We begin with a 79-residue minibinder and its target, the UPF0342 protein ASD40_18825 from Bacillales.

Target sequence: MNVHDKAYELAKAIKESSEYKDMKECRSIINGDASSKSLLEDFRNRQNELQQKMAGGEMPTQEDMDKLQKRYEELALNPRINQLFDAERRLSIMLEDVQRIIAEPLEAMLK

Starting binder: MSDEELIIINGFYFMLRLVMLLAAKVMSKGDKGDKKKLKKLLKFAKRLRKIIDNEPSENAEEIYREMRDEFEELIKEIQ

Predicted complex (target, then binder):
């Protein structure tokens, strides 16, 4: 059994996971709801503005972060957006765990 | 998990994402004082991750507000 065969099995397992399926469903629901889609797009634009500020060499201010956090909290009161945020969190954590497992053999070698 | 509990745990996770974004920026600048700033940010991130992994308790909203205030002060410190 080689590494590439196992990598394909992993990719299949990710696609079959509840985390992946929930994410796809949440995105589909939001794309079908103009109000929720518009709110989420505005929020994504504000995140991008902050990231562009940082790419230009600036550190975010306390005000920048507070505004973004408060906006996030407001959006989370929308049930469809909250479900998306939950799906994003769960999928991100699962993928972080997978990446850590994959990286462990190399990290062990370099100790 | 109830809708209220999900709102709070997702709020902790978003804060964690912001902390990690700041940590990456501090690391990329490479200034002499940045090791201390990075250490504080990563300690704060560890606290957030532990809460997320253990799922919020009954006083989770109070803890969230306290950490939110602490995060605001941390940002001012690293400016």
């Amino acid at each position: 059994m080689n590494v590439h065969d196992k990598a394909y099995e992993l990719a299949k397992a990710i696609k079959e996971s509840s985390e992946y399926k929930d994410m796809k469903e949440c995105r589909s629901i939001i794309n079908g709801d103009a109000s929720s889609k518009s709110l989420l797009e505005d929020f994504r634009n504000r995140q991008n503005e902050l990231q562009q500020k940082m790419a230009g060499g600036e550190m975010p201010t306390q005000e920048d972060m507070d505004k973004l956090q408060k906006r996030y909290e407001e959006l989370a009161l929308n049930p469809r957006i909250n479900q998306l945020f939950d799906a994003e969190r769960r999928l991100s954590i699962m993928l972080e765990d997978v990446q850590r497992i994959i990286a462990e053999p190399l990290e062990a070698m370099l100790k | 998990m109830s809708d209220e509990e999900l709102i709070i745990i997702n709020g902790f996770y978003f804060m964690l994402r912001l902390v990690m974004l700041l940590a990456a920026k501090v690391m990329s600048k490479g200034d002499k004082g940045d090791k201390k700033k990075l250490k504080k940010l990563l300690k704060f991130a560890k606290r957030l991750r532990k809460i997320i992994d253990n799922e919020p308790s009954e006083n989770a909203e109070e803890i969230y507000r306290e950490m939110r205030d602490e995060f605001e002060e941390l940002i001012k410190e690293i400016q």

The binder lays its first helix across a mostly helical surface, reaching from the target's Asn82 and Arg89, past Tyr72, to Met54 and the neighbouring loop. Its third helix runs alongside the target's Gln62, Met65 and Gln69, while Arg49 in its second helix forms a salt bridge with the target's Glu96. Every structure and binding effect here is computed, and nothing has been measured.

## Leu22Gly

Our first mutation, Leu22Gly, is predicted to diminish binding sharply. Leu22, in the binder's first helix, rests against the target's Pro60 and Met65, and with glycine there is no reliable model of the complex. Glycine removes that hydrophobic contact and may also loosen the helix.

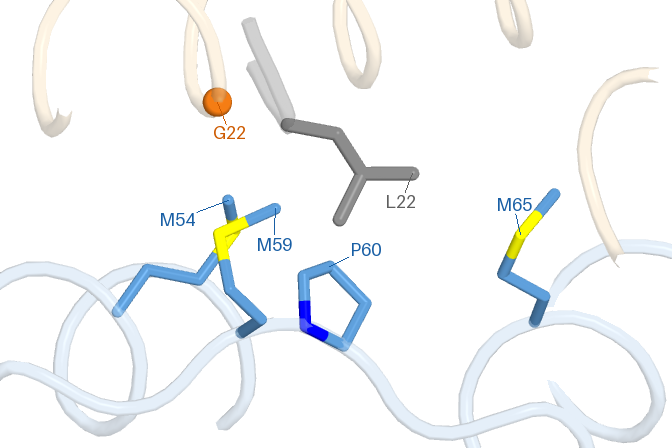
Leu22Gly beside the target's Pro60 and Met65, with the old side chain in gray, the new residue in orange and target residues in blue. In every panel, a dashed line is a polar contact in that particular model; only those that persist from model to model count as bonds in the text.

## Asn10Asp + Lys29Met

With Asn10Asp + Lys29Met, predicted binding is greatly diminished. The binder's Asn10 hydrogen-bonds to the target's Asn82 and Arg89, and its Lys29 leans on the target's Met59. The variant has no dependable placement. Aspartate loses the amide's hydrogen-bond donor and brings negative charge near the target's Asp86, although either mutation could be responsible.

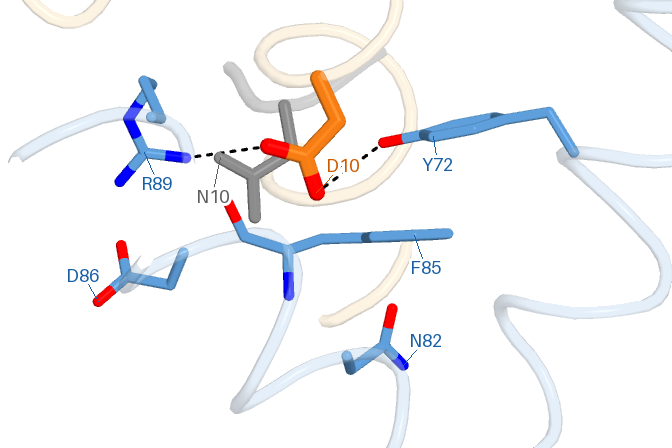
Asn10Asp among the target's Tyr72, Asn82, Asp86 and Arg89.

## Phe14Leu

Phe14Leu is expected to diminish binding severely. The binder's Phe14 nestles among the target's Phe43, Leu68, Gln69 and Tyr72, whereas the leucine variant cannot be positioned with confidence. Leucine is hydrophobic too, so this pocket probably needs the reach and flat face of a ring.

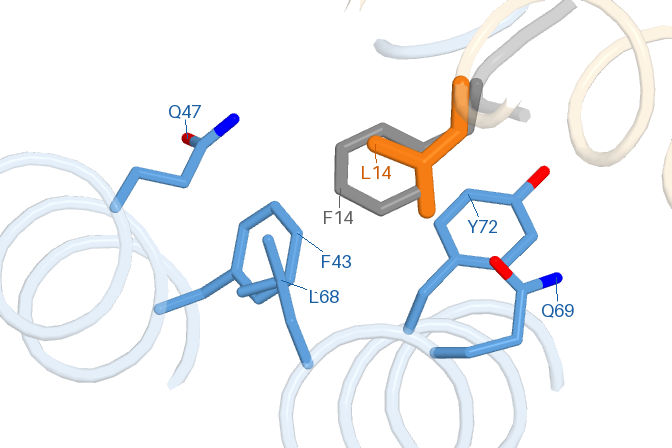
Phe14Leu with the target's Phe43, Leu68, Gln69 and Tyr72.

## Ile9Thr + Ile75Ser

Together, Ile9Thr + Ile75Ser are predicted to diminish binding. Threonine keeps the contact with the target's Arg89, but serine, in the third helix, retains the target's Gln62 and loses Met65. Elsewhere, the binder's Asn10 gains a hydrogen bond and its Tyr13 loses one. Uncovering the methionine is a plausible cost, though not an isolated one.

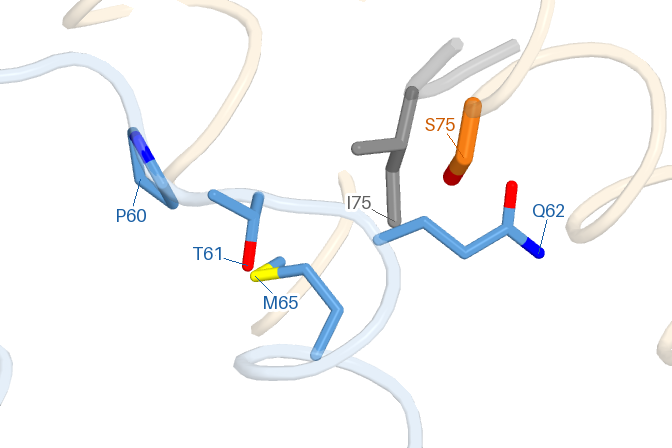
Ile75Ser near the target's Gln62 and Met65.

## Tyr13Arg + Glu72Trp

For Tyr13Arg + Glu72Trp, the prediction is heavily diminished binding. The binder's Tyr13 lies against the target's Arg89, Ser92 and Ile93 and hydrogen-bonds to Glu96, while its Glu72 sits near the target's like-charged Asp66. No trustworthy arrangement emerges. The new arginine may repel Arg89, or the tryptophan may be too bulky.

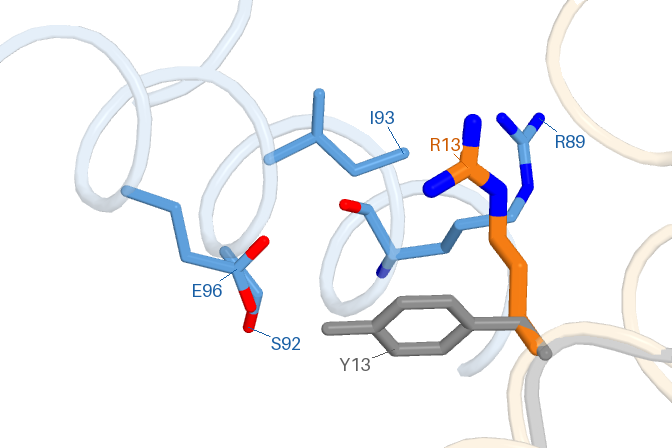
Tyr13Arg, overlaid on the earlier design's pose, with the target's Arg89, Ser92, Ile93 and Glu96.

## Gly11Ser

Gly11Ser is predicted to boost binding, and this variant becomes the current lead. Glycine only grazes the target's Gln69 and Tyr72, and serine adds just a light touch on Glu73. Those contacts explain little. Perhaps serine steadies the first helix while remaining small enough to fit.

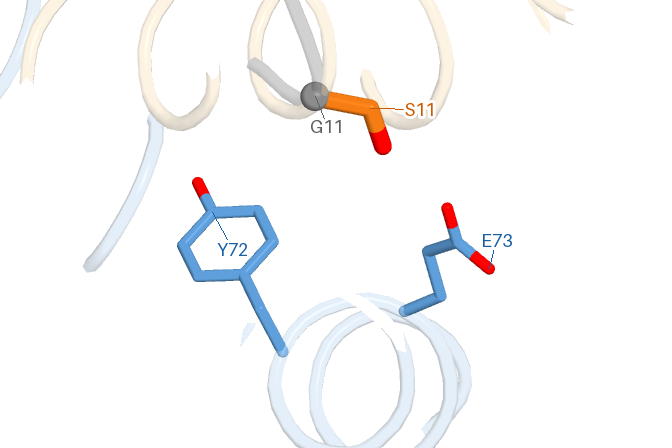
Gly11Ser next to the target's Tyr72 and Glu73.

## Phe14Ile

On the current lead, Phe14Ile greatly diminishes predicted binding. Phenylalanine fills the pocket by the target's Phe43 and Tyr72, but isoleucine, like leucine, gives no credible complex. Hydrophobicity alone again seems insufficient.

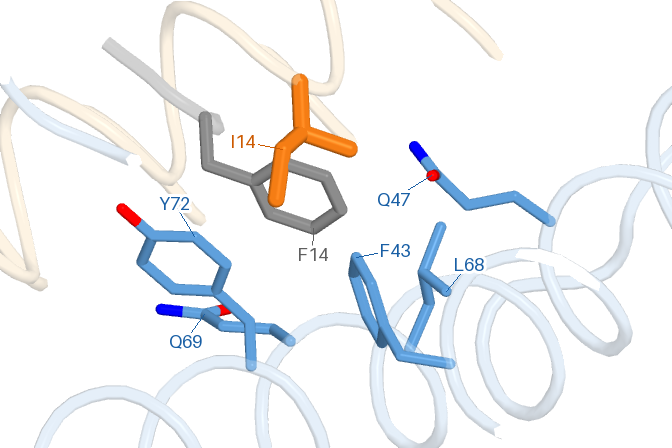
Phe14Ile facing the target's Phe43, Leu68, Gln69 and Tyr72.

## Ser11Val + Ile75Gln

Ser11Val + Ile75Gln should, by prediction, diminish binding drastically. The binder's Ser11 skims the target's Gln69, Tyr72 and Glu73, and its Ile75 covers Gln62 and Met65. The variant's position is too uncertain to read. Branched valine may crowd a tight spot, and polar glutamine may suit the methionine poorly.

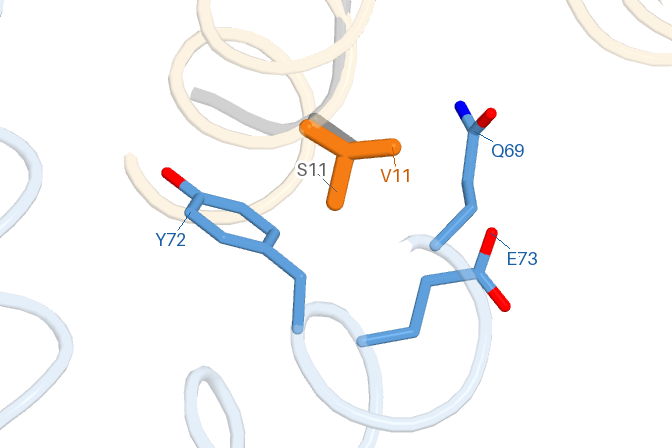
Ser11Val, superimposed on the earlier design's pose, beside the target's Gln69, Tyr72 and Glu73.

## Asn10Val + Lys29Met

The pair Asn10Val + Lys29Met is predicted to diminish binding steeply, leaving no reliable complex. Valine cannot reproduce the side-chain hydrogen bonds from the binder's Asn10 to the target's Asn82 and Arg89. Lys29 now only brushes the target's Met59, which points toward Asn10 as the cause. Still, both Asn10 variants carry Lys29Met, so we cannot separate the effects.

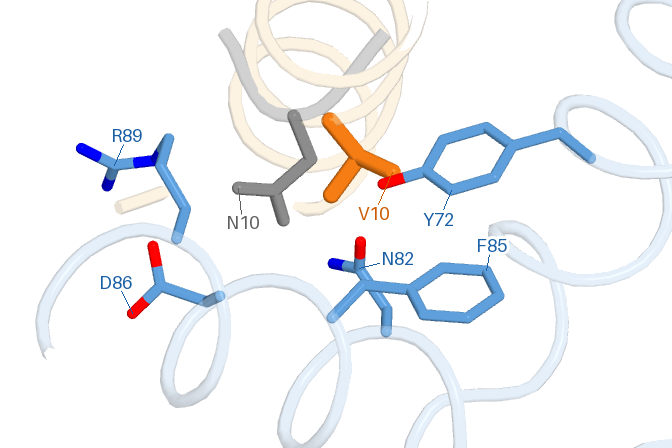
Asn10Val, placed on the earlier design's pose, with the target's Tyr72, Asn82, Phe85 and Arg89.

## Ile7Ala + Leu16Tyr

Ile7Ala + Leu16Tyr brings a large predicted boost in binding, and both mutations join the current lead. Alanine keeps isoleucine's contact with the target's Ala76, and tyrosine just reaches Glu96, where leucine had no steady partner. New hydrogen bonds involving backbone link the binder's Met15 to the target's Gln69, and the binder's Arg68 to the target's Asp66. The helices may be seating more closely, but neither mutation can be credited alone.

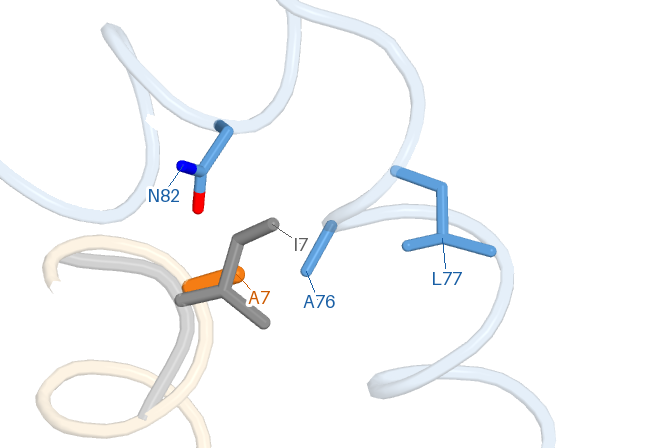
Ile7Ala near the target's Ala76, Leu77 and Asn82.

## Val26Ile

Val26Ile leaves predicted binding essentially unchanged, and the current lead keeps valine. The longer side chain turns a glancing contact with the target's Met59 into a firm one. Extra contact at this edge of the interface apparently adds little.

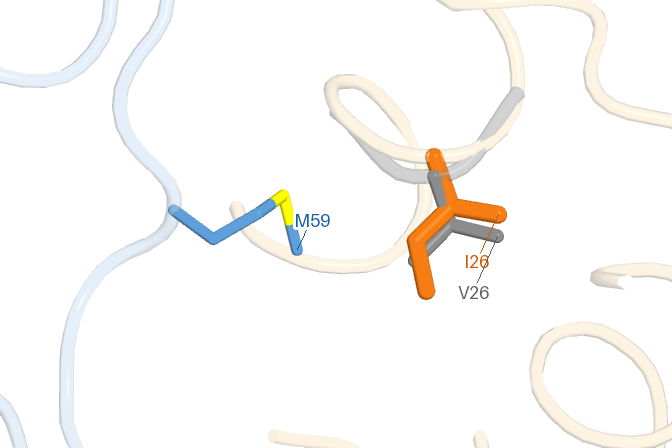
Val26Ile beside the target's Met59.

## Leu18Thr + Arg49His

Under Leu18Thr + Arg49His, computed binding is strongly diminished. The binder's Leu18 presses on the target's Met65 and Gln69, and its Arg49 pairs with Glu96. The variant finds no convincing fit. Threonine is shorter and more polar, and histidine is shorter than arginine and mostly uncharged, so both contacts may suffer.

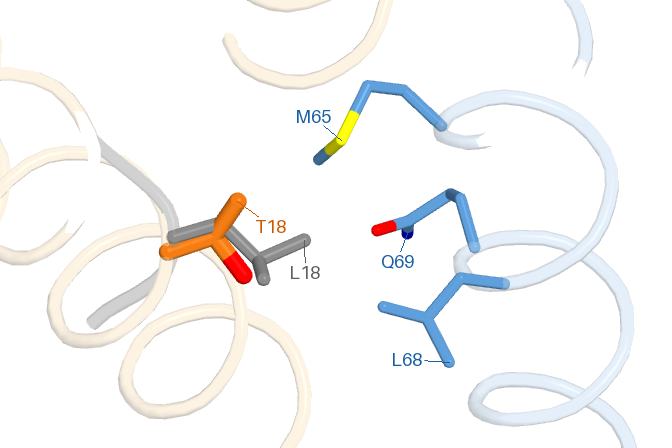
Leu18Thr with the target's Met65, Leu68 and Gln69.

## Leu18Val + Leu22Val

Leu18Val + Leu22Val is predicted to diminish binding by a wide margin. The binder's Val18 keeps the target's Met65 but loses Gln69, and Val22 only skims the Pro60 and Met65 that leucine held firmly. The binder's Met15 also lets go of Gln69. As with the earlier replacements at these positions, leucine's length seems to matter.

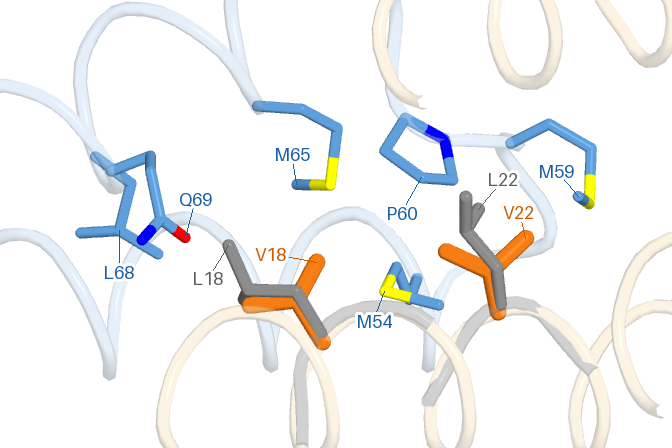
Leu18Val + Leu22Val near the target's Met59, Pro60, Met65 and Gln69.

## Tyr13Phe

Tyr13Phe diminishes binding in the prediction. The ring still lies on the target's Arg89, Ser92 and Ile93, but without its hydroxyl it cannot hydrogen-bond to Glu96. The binder's Tyr16 picks up that partner, yet its Ala7, Met15 and Leu18 lose contacts. The hydroxyl may help hold the whole helix in position.

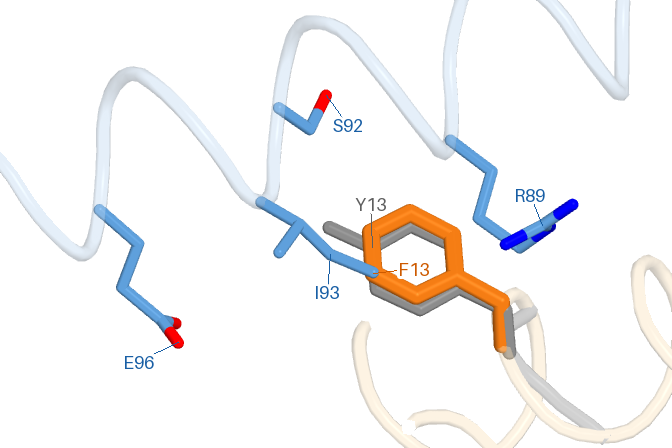
Tyr13Phe with the target's Arg89, Ser92, Ile93 and Glu96.

## Lys25Phe + Glu72Asp

With Lys25Phe + Glu72Asp, we see a predicted boost in binding, and both mutations enter the current lead. Phenylalanine gives up lysine's hydrogen bond to the backbone of the target's Met54, but lies against Met54, Gly57, Met59 and now Glu58. Aspartate gains a hydrogen bond to the target's Gln62, though it remains near the like-charged Asp66. The binder's Leu18 slips off Gln69. The ring's fit with the methionines, the new hydrogen bond, or both could explain the gain.

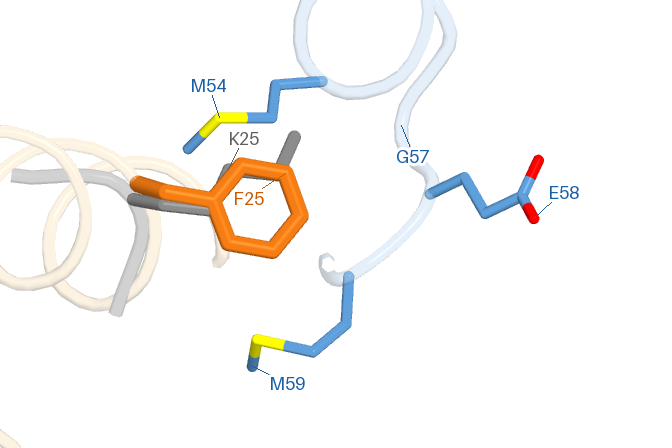
Lys25Phe against the target's Met54, Gly57, Glu58 and Met59.

## Phe14Trp

Phe14Trp is predicted to diminish binding, though less than leucine or isoleucine did in earlier designs. Tryptophan keeps the target's Phe43, Gln69 and Tyr72 but trades Leu68 for Gln47, and the binder's Ser11 loses its hold on the target's Tyr72. The pocket seems to prefer an aromatic ring of phenylalanine's size.

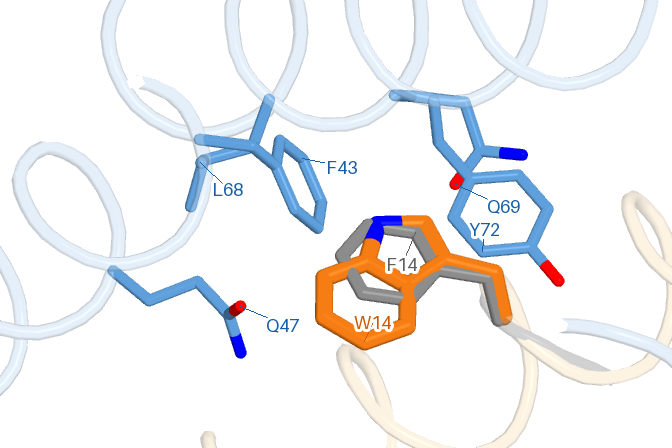
Phe14Trp among the target's Phe43, Gln47, Leu68, Gln69 and Tyr72.

## The design and its target

The best design overall carries Ile7Ala + Gly11Ser + Leu16Tyr + Lys25Phe + Glu72Asp. It is predicted to bind far better than the start, through a confidently modelled interface.

Final binder: MSDEELAIINSFYFMYRLVMLLAAFVMSKGDKGDKKKLKKLLKFAKRLRKIIDNEPSENAEEIYREMRDEFDELIKEIQ

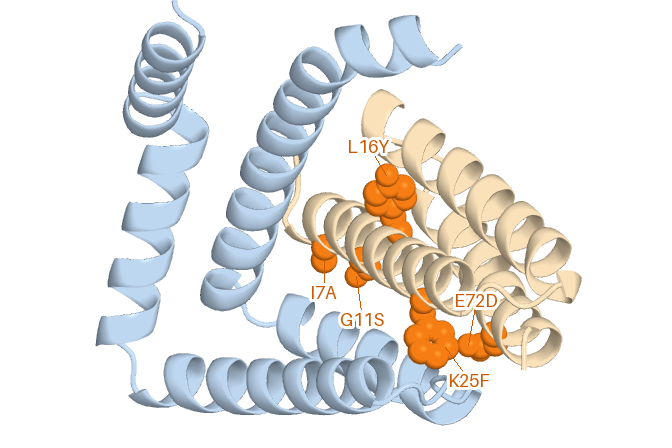
The final complex, with the target pale blue, the binder pale orange and side chains that differ from the start as orange spheres.

So what does this target want? The predictions favor phenylalanine at binder position 14, in the pocket by the target's Phe43 and Tyr72, and tyrosine at 13, with its hydroxyl reaching Glu96. They favor full-length hydrophobic side chains around the target's Met65: the binder's Leu22 and, on evidence from paired mutations, Leu18 and Ile75. With the same caveat, they favor keeping the binder's Asn10 for its hydrogen bonds to Asn82 and Arg89, and Arg49 for its salt bridge.

Serine is preferred at binder position 11. Alanine at 7 with tyrosine at 16 is favored as a pair, as is phenylalanine at 25 with aspartate at 72. The changes to avoid, by these predictions, are shrinking the hydrophobic anchors or making them polar, swapping Phe14 for an aliphatic side chain or a larger ring, and stripping the hydrogen-bonding groups from positions 10 and 13.